# Nanobody substitutions against a YdhG-like protein

The target was a bacterial YdhG-like domain-containing protein, possibly a single domain of it.

Target sequence: MTIIANYIRQQPQHQTQLTEIYQAILAVVPQETTEKIAYGMPTFYLNGNLVHFAAAKQHLGFYPTPSAIQRFSKELRPFKTSKGAIQFPYTQELPLSLIQEIVKFRVQENMKTGSH

Starting nanobody sequence: QVQLQESGGGLVQAGGSLRLSCAASGRDIRALNMGWYRQAPGKEREFVATINVIEITDYADSVKGRFTISRDNAKNTVYLQMNSLKPEDTAVYYCAANFKSTYGNPRPEYFWDYWGQGTQVTVSS

This is the structural model for those sequences.
């Protein structure tokens, strides 16, 4: 069982949404992407921290870095955002296609900066 | 696009064991829900077992305690360990997969996007 899968299994109140975002991210990341806990949050790692997510009291928090939030600012208009965070209310379906596009963008950024 | 290839079927006496394998290609199985189905001659394909991306499992009542689904992400492979086999377990066994971000372990076969070709399991009395 992976680190993130274990975190999700211990969050029964929000397990559905956490499983959805976890699976959506896994579907679009390269095979060499790894998992860890950073800042107390589930974190995907690919040549550096890629994205984080976590259950908060009233929303699922998604943390794709400021560059991603800036790049997708038009698509993110319906959601509360800050410099590095996006809030997905539990009362609404997750925008899984948008999340996947954001993750693909972050994959490209990390692959460019980490090229050896 | 995902391709699935089952192996490990064969002839076994009642009370025996087999381990089926389902090798995936084209995608990382970490991102997939995986399942096993079986079809006996003249019958509809029936649910056997599933495992989701956070390793929650589900089993048909007829196989609980005898069959175990598992995954090896490093080998990109899903297994079905079948113990205490009975003649009524005789069937073609199919591996299935989907990417759907729907929570849960769906049992209806129409939820599955990709299917293997099947492997024959024959249990003699």
């Amino acid at each position: 069982m992976t680190i993130i899968a274990n975190y999700i299994r211990q969050q029964p109140q929000h397990q559905t949404q956490l499983t959805e975002i976890y699976q959506a991210i896994l579907a679009v990341v390269p095979q060499e992407t790894t998992e860890k806990i950073a800042y107390g949050m589930p974190t995907f790692y690919l040549n550096g921290n890629l994205v984080h997510f976590a259950a908060a009291k009233q929303h699922l928090g998604f943390y794709p870095t400021p560059s991603a939030i800036q790049r997708f600012s038009k698509e993110l208009r319906p959601f509360k955002t800050s410099k590095g965070a996006i809030q997905f209310p539990y009362t609404q379906e997750l925008p899984l296609s948008l999340i996947q596009e954001i993750v693909k963008f972050r994959v490209q950024e990390n692959m460019k900066t980490g090229s050896h | 696009q995902v391709q699935l290839q089952e192996s490990g079927g064969g002839l076994v006496q009642a009370g025996g064991s087999l381990r089926l394998s389902c090798a995936a290609s084209g995608r990382d199985i970490r991102a997939l829900n995986m399942g096993w189905y079986r079809q006996a001659p003249g019958k509809e394909r029936e649910f056997v077992a599933t495992i989701n991306v956070i390793e929650i499992t589900d089993y048909a009542d007829s196989v609980k305690g005898r069959f175990t689904i598992s995954r090896d992400n490093a080998k990109n492979t899903v297994y079905l360990q079948m113990n205490s086999l009975k003649p009524e377990d005789t069937a073609v066994y199919y591996c299935a997969a989907n990417f759907k971000s729907t929570y849960g372990n769906p049992r209806p076969e129409y939820f599955w996007d990709y299917w293997g070709q099947g492997t024959q399991v024959t249990v003699s009395s």

The site lay near the target's N-terminus, on a helical surface running from A5 to V28, flanked by loop residues M1, V29, P30, Q31 and T33. Numbering is sequential along each chain and follows no antibody scheme. All substitutions were in the binder, and each mutant was built on and compared with the current lead, initially the starting design. Every structure and effect reported here came from computational prediction, and none was measured.

Mutant 1. L32Q+I56Y changed CDR1 L32, which grazed target Q23, and CDR2 I56, which grazed target R9 and Q15. For this variant, predicted affinity declined sharply. No reliable pose emerged, and such slight contacts did not explain the loss.

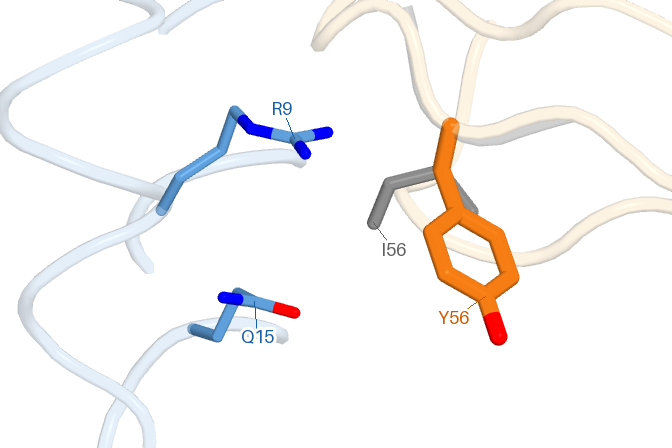
I56Y overlaid on the lead's pose, with the old side chain gray, the new one orange, and target R9 and Q15 blue. Only one of the repeated predictions is pictured each time, with dashes for its possible hydrogen bonds; the description keeps to bonds found in a majority of the models.

Mutant 2. N33D made an acid of a CDR1 amide in marginal contact with target Q23. Relative to the current lead, modelled affinity was greatly lowered. The binder could not be placed with confidence. The two side chains are similar in size, so the added charge or lost hydrogen-bond donor probably mattered.

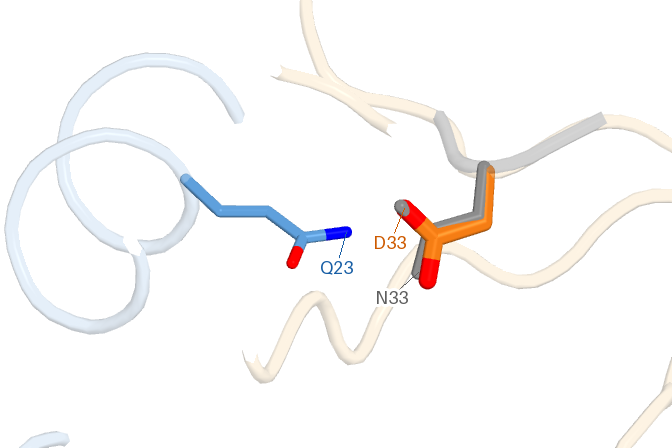
N33D overlaid on the lead's pose, near target Q23.

Mutant 3. F99Q replaced a CDR3 ring that brushed target Q23 and A27. The prediction: a worse binder. Its placement was uncertain, but an aromatic ring here may help support the loop.

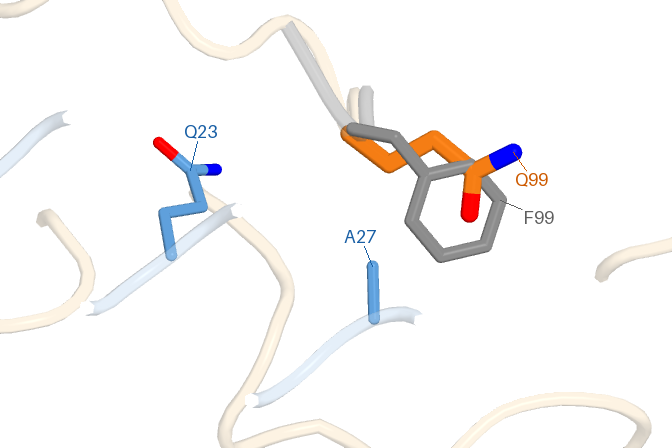
F99Q with target Q23 and A27.

Mutant 4. I54W+F99R+Y103W altered F99 and two well-connected residues. CDR2 I54 nestled among target A5, I8, R9, Q15, T19 and Y22, while CDR3 Y103 lay against target Q15, T16 and T19, hydrogen-bonding to Q15. The combination was expected to weaken binding severely. No dependable pose resulted. Tryptophan may have overfilled the space at 54, although no substitution was isolated.

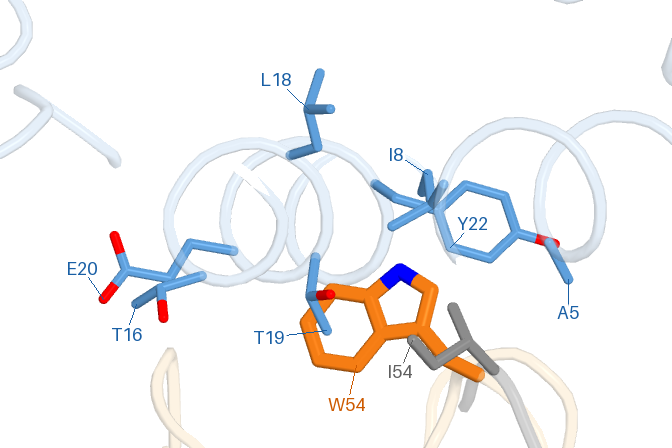
I54W overlaid on the lead's pose, among target A5, I8, T19 and Y22.

Mutant 5. R30Y+L32H+I54Q changed L32, I54 and CDR1 R30, which rested on target L26 and hydrogen-bonded to the target backbone at Q31 and T33. The computed effect: probable major impairment. The pose was unresolved. Losing either arginine's hydrogen bonds or isoleucine's nonpolar packing could have contributed.

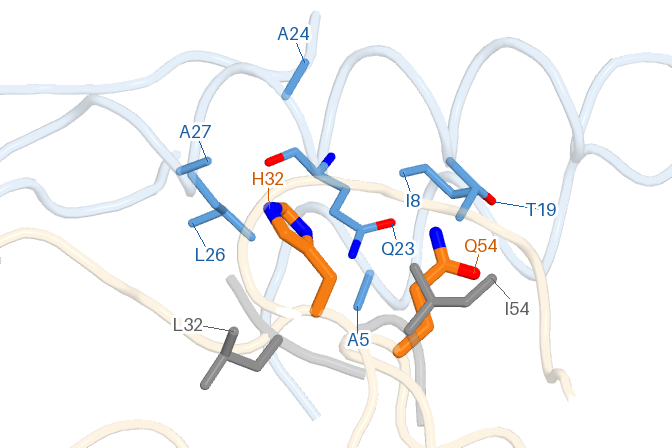
I54Q and L32H overlaid on the lead's pose, near target A5, I8, Q23 and A27.

Mutant 6. V53I added one carbon to a CDR2 residue seated against target Y22 and Q23. Predicted affinity fell steeply. No trustworthy pose remained, suggesting little room for anything larger than valine.

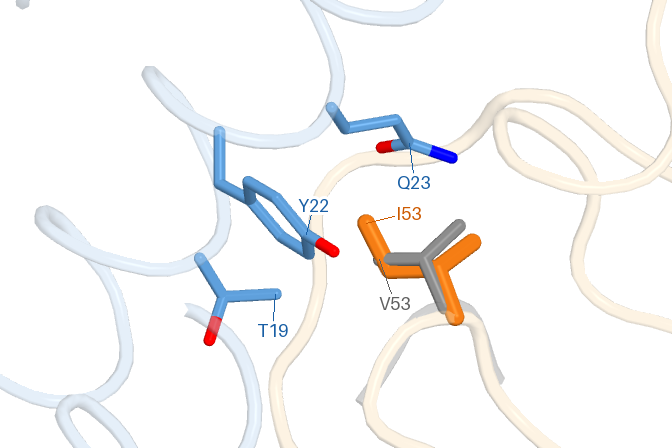
V53I with target T19, Y22 and Q23.

Mutant 7. F99Y+Y103S added a hydroxyl to the ring near target Q23 and A27 and removed the ring lying on target Q15, T16 and T19. Modelled affinity was greatly raised, and this mutant became the current lead. Y99 met target A27 and made a backbone hydrogen bond to target Q23, while S103 only skimmed target T16. A smaller residue at 103 may have let CDR3 settle better, but neither substitution was tested alone.

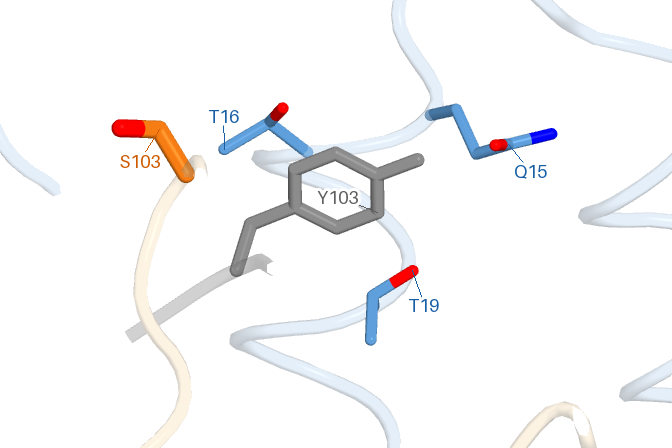
Y103S with target Q15, T16 and T19.

Mutant 8. A31D+N33L+S101R changed N33 and two residues hydrogen-bonded to target Q23. Of these, CDR1 A31 also sat against target L26 and A27, and CDR3 S101 against target E20. The prediction: a much worse binder. It had no credible pose. An acid facing the nonpolar patch was one plausible cause.

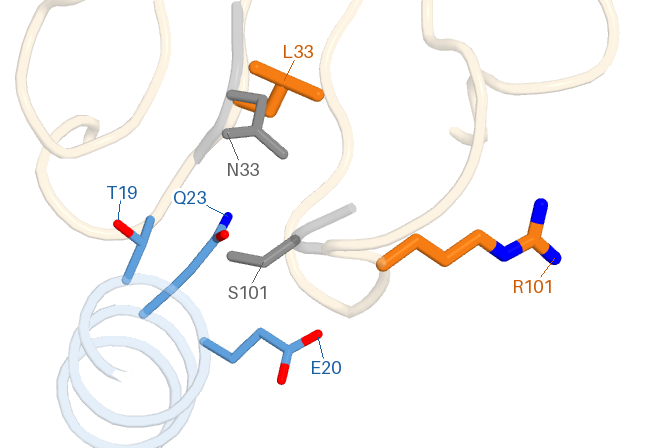
S101R and N33L overlaid on the lead's pose, near target T19, E20 and Q23.

Mutant 9. V53L+N98D+S101R enlarged V53, beside target Y22, and S101, beside target E20, and made an acid of CDR3 N98, which grazed target Q23. The set was expected to weaken binding greatly. The complex could not be modelled reliably. Crowding at 53 would agree with V53I, though either new charge might also have hurt.

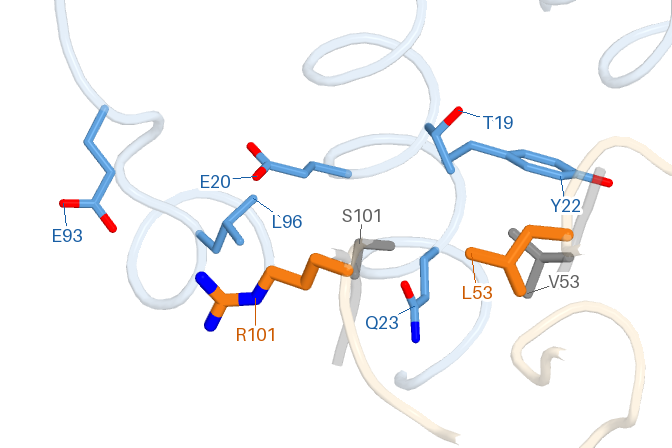
V53L and S101R with target E20, Y22, Q23 and L96.

Mutant 10. R30E+Y99R reversed the charge of the arginine holding the target's Q31 and T33 backbone and replaced the ring on target A27. The computed effect: probable severe impairment. E30 touched target T2 instead, R99 hydrogen-bonded to the target's A27 backbone, and binder A31 lost its hold on target Q23 and A27. Glutamate's side chain cannot donate hydrogen bonds to backbone carbonyls, which probably contributed.

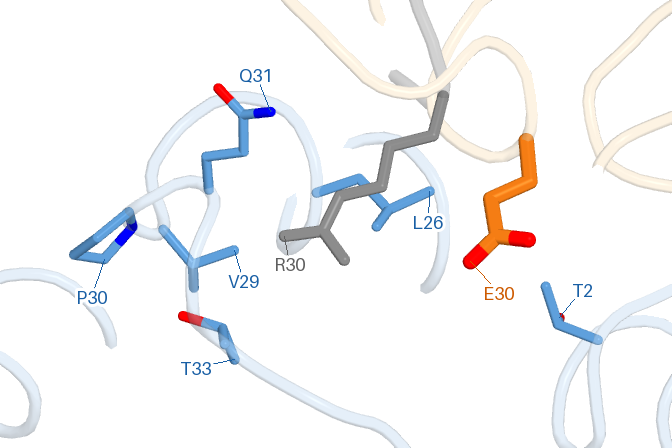
R30E with target T2, L26, Q31 and T33.

Mutant 11. S101P replaced the serine that touched target E20 and hydrogen-bonded to target Q23. Predicted affinity held about steady, and the substitution was not kept. Proline lost those hydrogen bonds but lay against target E20 and L96, so the bonds were perhaps dispensable or offset by packing.

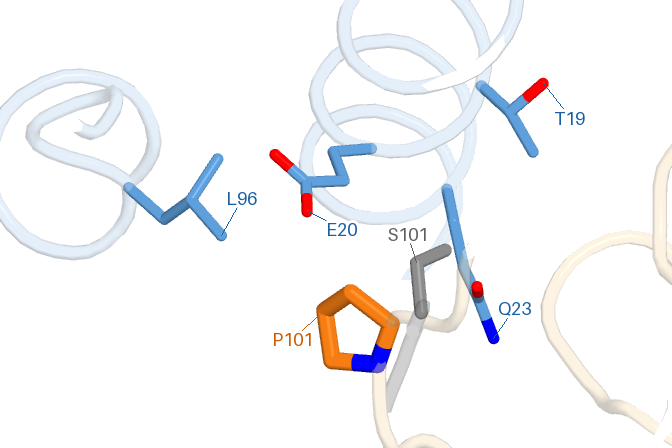
S101P with target E20, Q23 and L96.

Mutant 12. I54H changed only the isoleucine enclosed by target A5, I8, R9, Q15 and Y22. Relative to the current lead, modelled affinity was sharply lowered. No firm pose was obtained. A flat, polar ring probably suited this largely nonpolar pocket less than a branched aliphatic chain did.

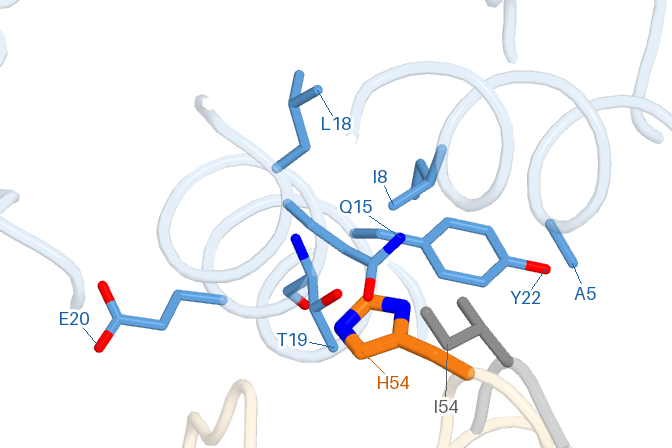
I54H overlaid on the lead's pose, among target A5, I8, Q15 and Y22.

Mutant 13. A31G removed the methyl group resting on target L26 and A27. The prediction: a worse binder. Glycine kept the backbone hydrogen bond to target Q23 but lost the packing, suggesting that the methyl filled useful space. Added loop flexibility may also have been a cost.

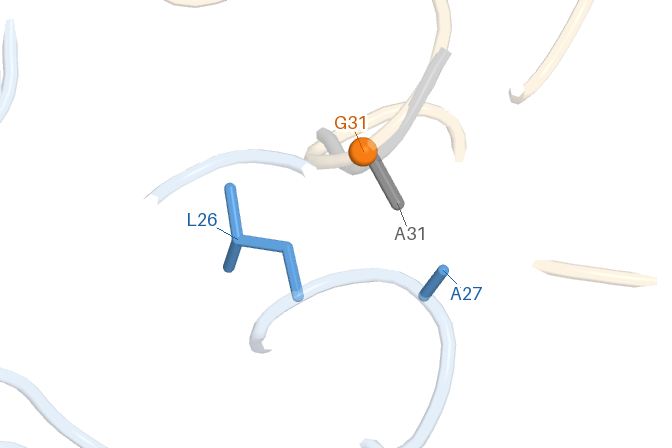
A31G with target L26 and A27.

Mutant 14. D28T replaced a CDR1 acid lying against target Q31. It was expected to improve binding and was carried forward. T28 made no persistent target contact, but binder R30 now leaned on target Q31. Removing a nearby negative charge may have freed that arginine to fit better.

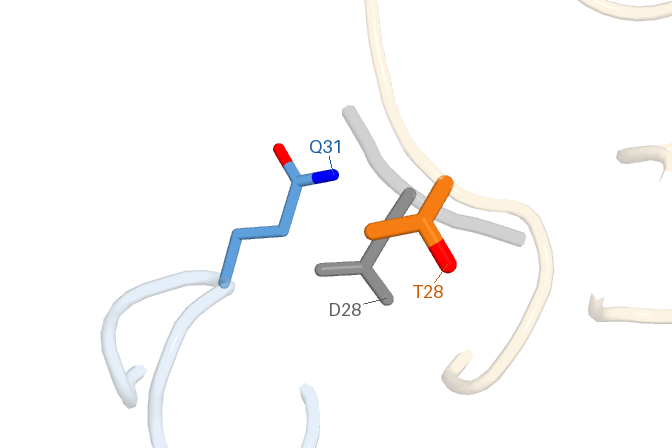
D28T with target Q31.

Mutant 15. T28Y+N98T+Y99F changed the unengaged T28, N98 at the fringe of target Q23, and Y99 on target A27. The computed effect: probable improvement, making this the current lead. Y28 spread across target A27, V28 and V29, T98 stayed marginal, and the F99 backbone hydrogen-bonded to target Q23. Binder R30 lost its contacts with target Q31, and S101 its packing on target E20. The new nonpolar contact may have outweighed those losses, though its contribution was not isolated.

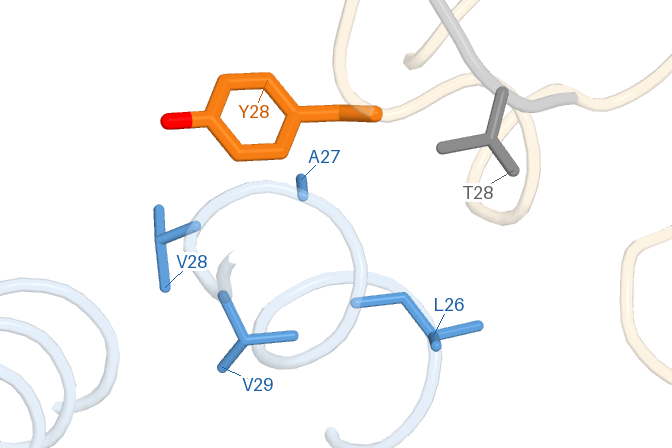
T28Y with target L26, A27, V28 and V29, the earlier binder overlaid on the mutant's pose.

Mutant 16. K100L replaced a CDR3 lysine that scarcely reached target Q23. For this variant, predicted affinity declined steeply. L100 made a backbone hydrogen bond to target Q23, and binder S103 gained contact with target T16, so the contacts did not explain the result.

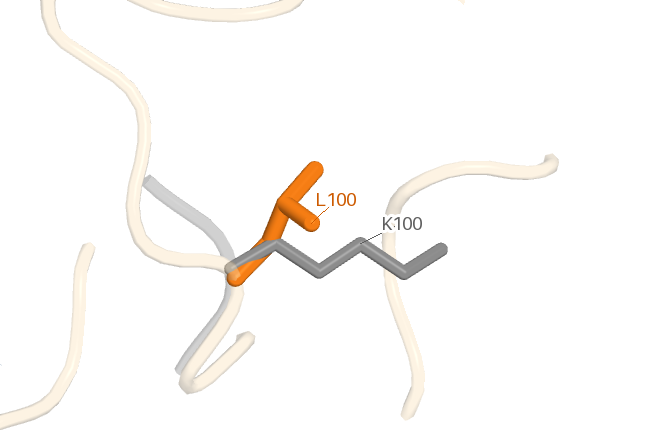
K100L, with no target residue close enough to draw.

Mutant 17. T98S+S101T exchanged small hydroxyl residues at two CDR3 positions, both lightly touching target Q23 and the latter also target E20. Modelled affinity was neither clearly raised nor lowered, and the current lead stayed. S98 remained peripheral and T101 settled against target E20, suggesting some tolerance for small side chains.

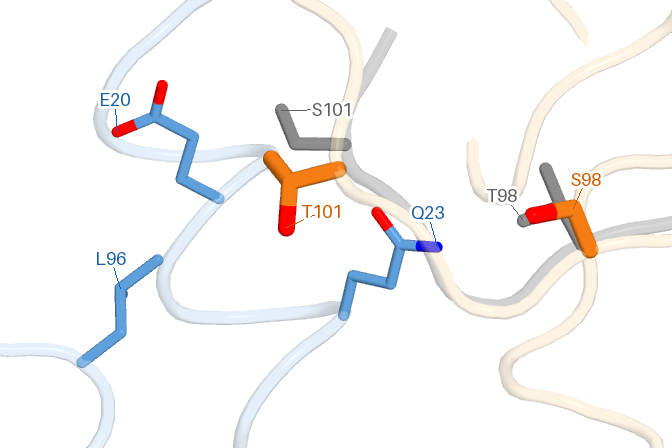
S101T and T98S with target E20, Q23 and L96.

The best design overall was mutant 15, which differed from the start by D28Y+N98T+Y103S, position 99 having returned to phenylalanine. It was predicted to bind far better than the start, with a confidently modelled interface. In the final model, binder S103 hydrogen-bonded to target E20, binder R30 to the target backbone at P30 and T33, and binder E55 to target M1 and R9.

Final sequence: QVQLQESGGGLVQAGGSLRLSCAASGRYIRALNMGWYRQAPGKEREFVATINVIEITDYADSVKGRFTISRDNAKNTVYLQMNSLKPEDTAVYYCAATFKSTSGNPRPEYFWDYWGQGTQVTVSS

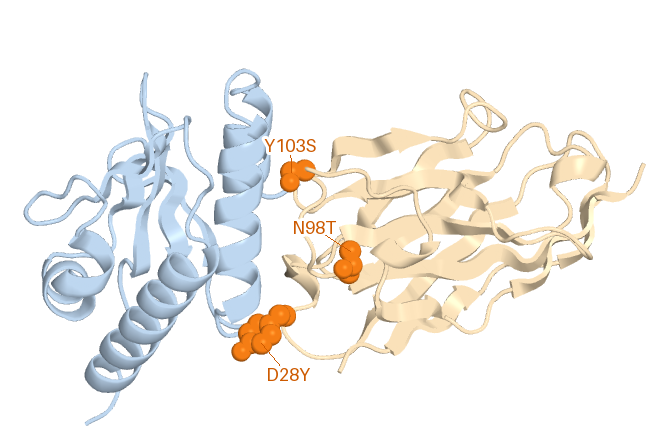
The whole final complex, with the target pale blue, the binder pale orange, and side chains that differ from the start as orange spheres.

The predictions favored a close nonpolar fit along the target's helices. In CDR2, that meant valine at 53 against target Y22 and Q23, and isoleucine at 54 in the pocket around target A5, I8 and Y22. In CDR1, they favored alanine at 31 on target L26 and A27, arginine at 30 reaching the target's loop backbone, and a neutral residue at 28, with tyrosine covering target A27 to V29 in the best design. In CDR3, the better designs had an aromatic residue at 99, lysine at 100, and small residues at 98, 101 and 103. Target Q23 anchored the binder backbone at 31 and 99.

Single substitutions argued against extra bulk at 53, histidine at 54, glycine at 31, aspartate at 33, glutamine at 99 and leucine at 100. The last three replaced residues with hardly any target contact, so a light contact did not make a position safe to change.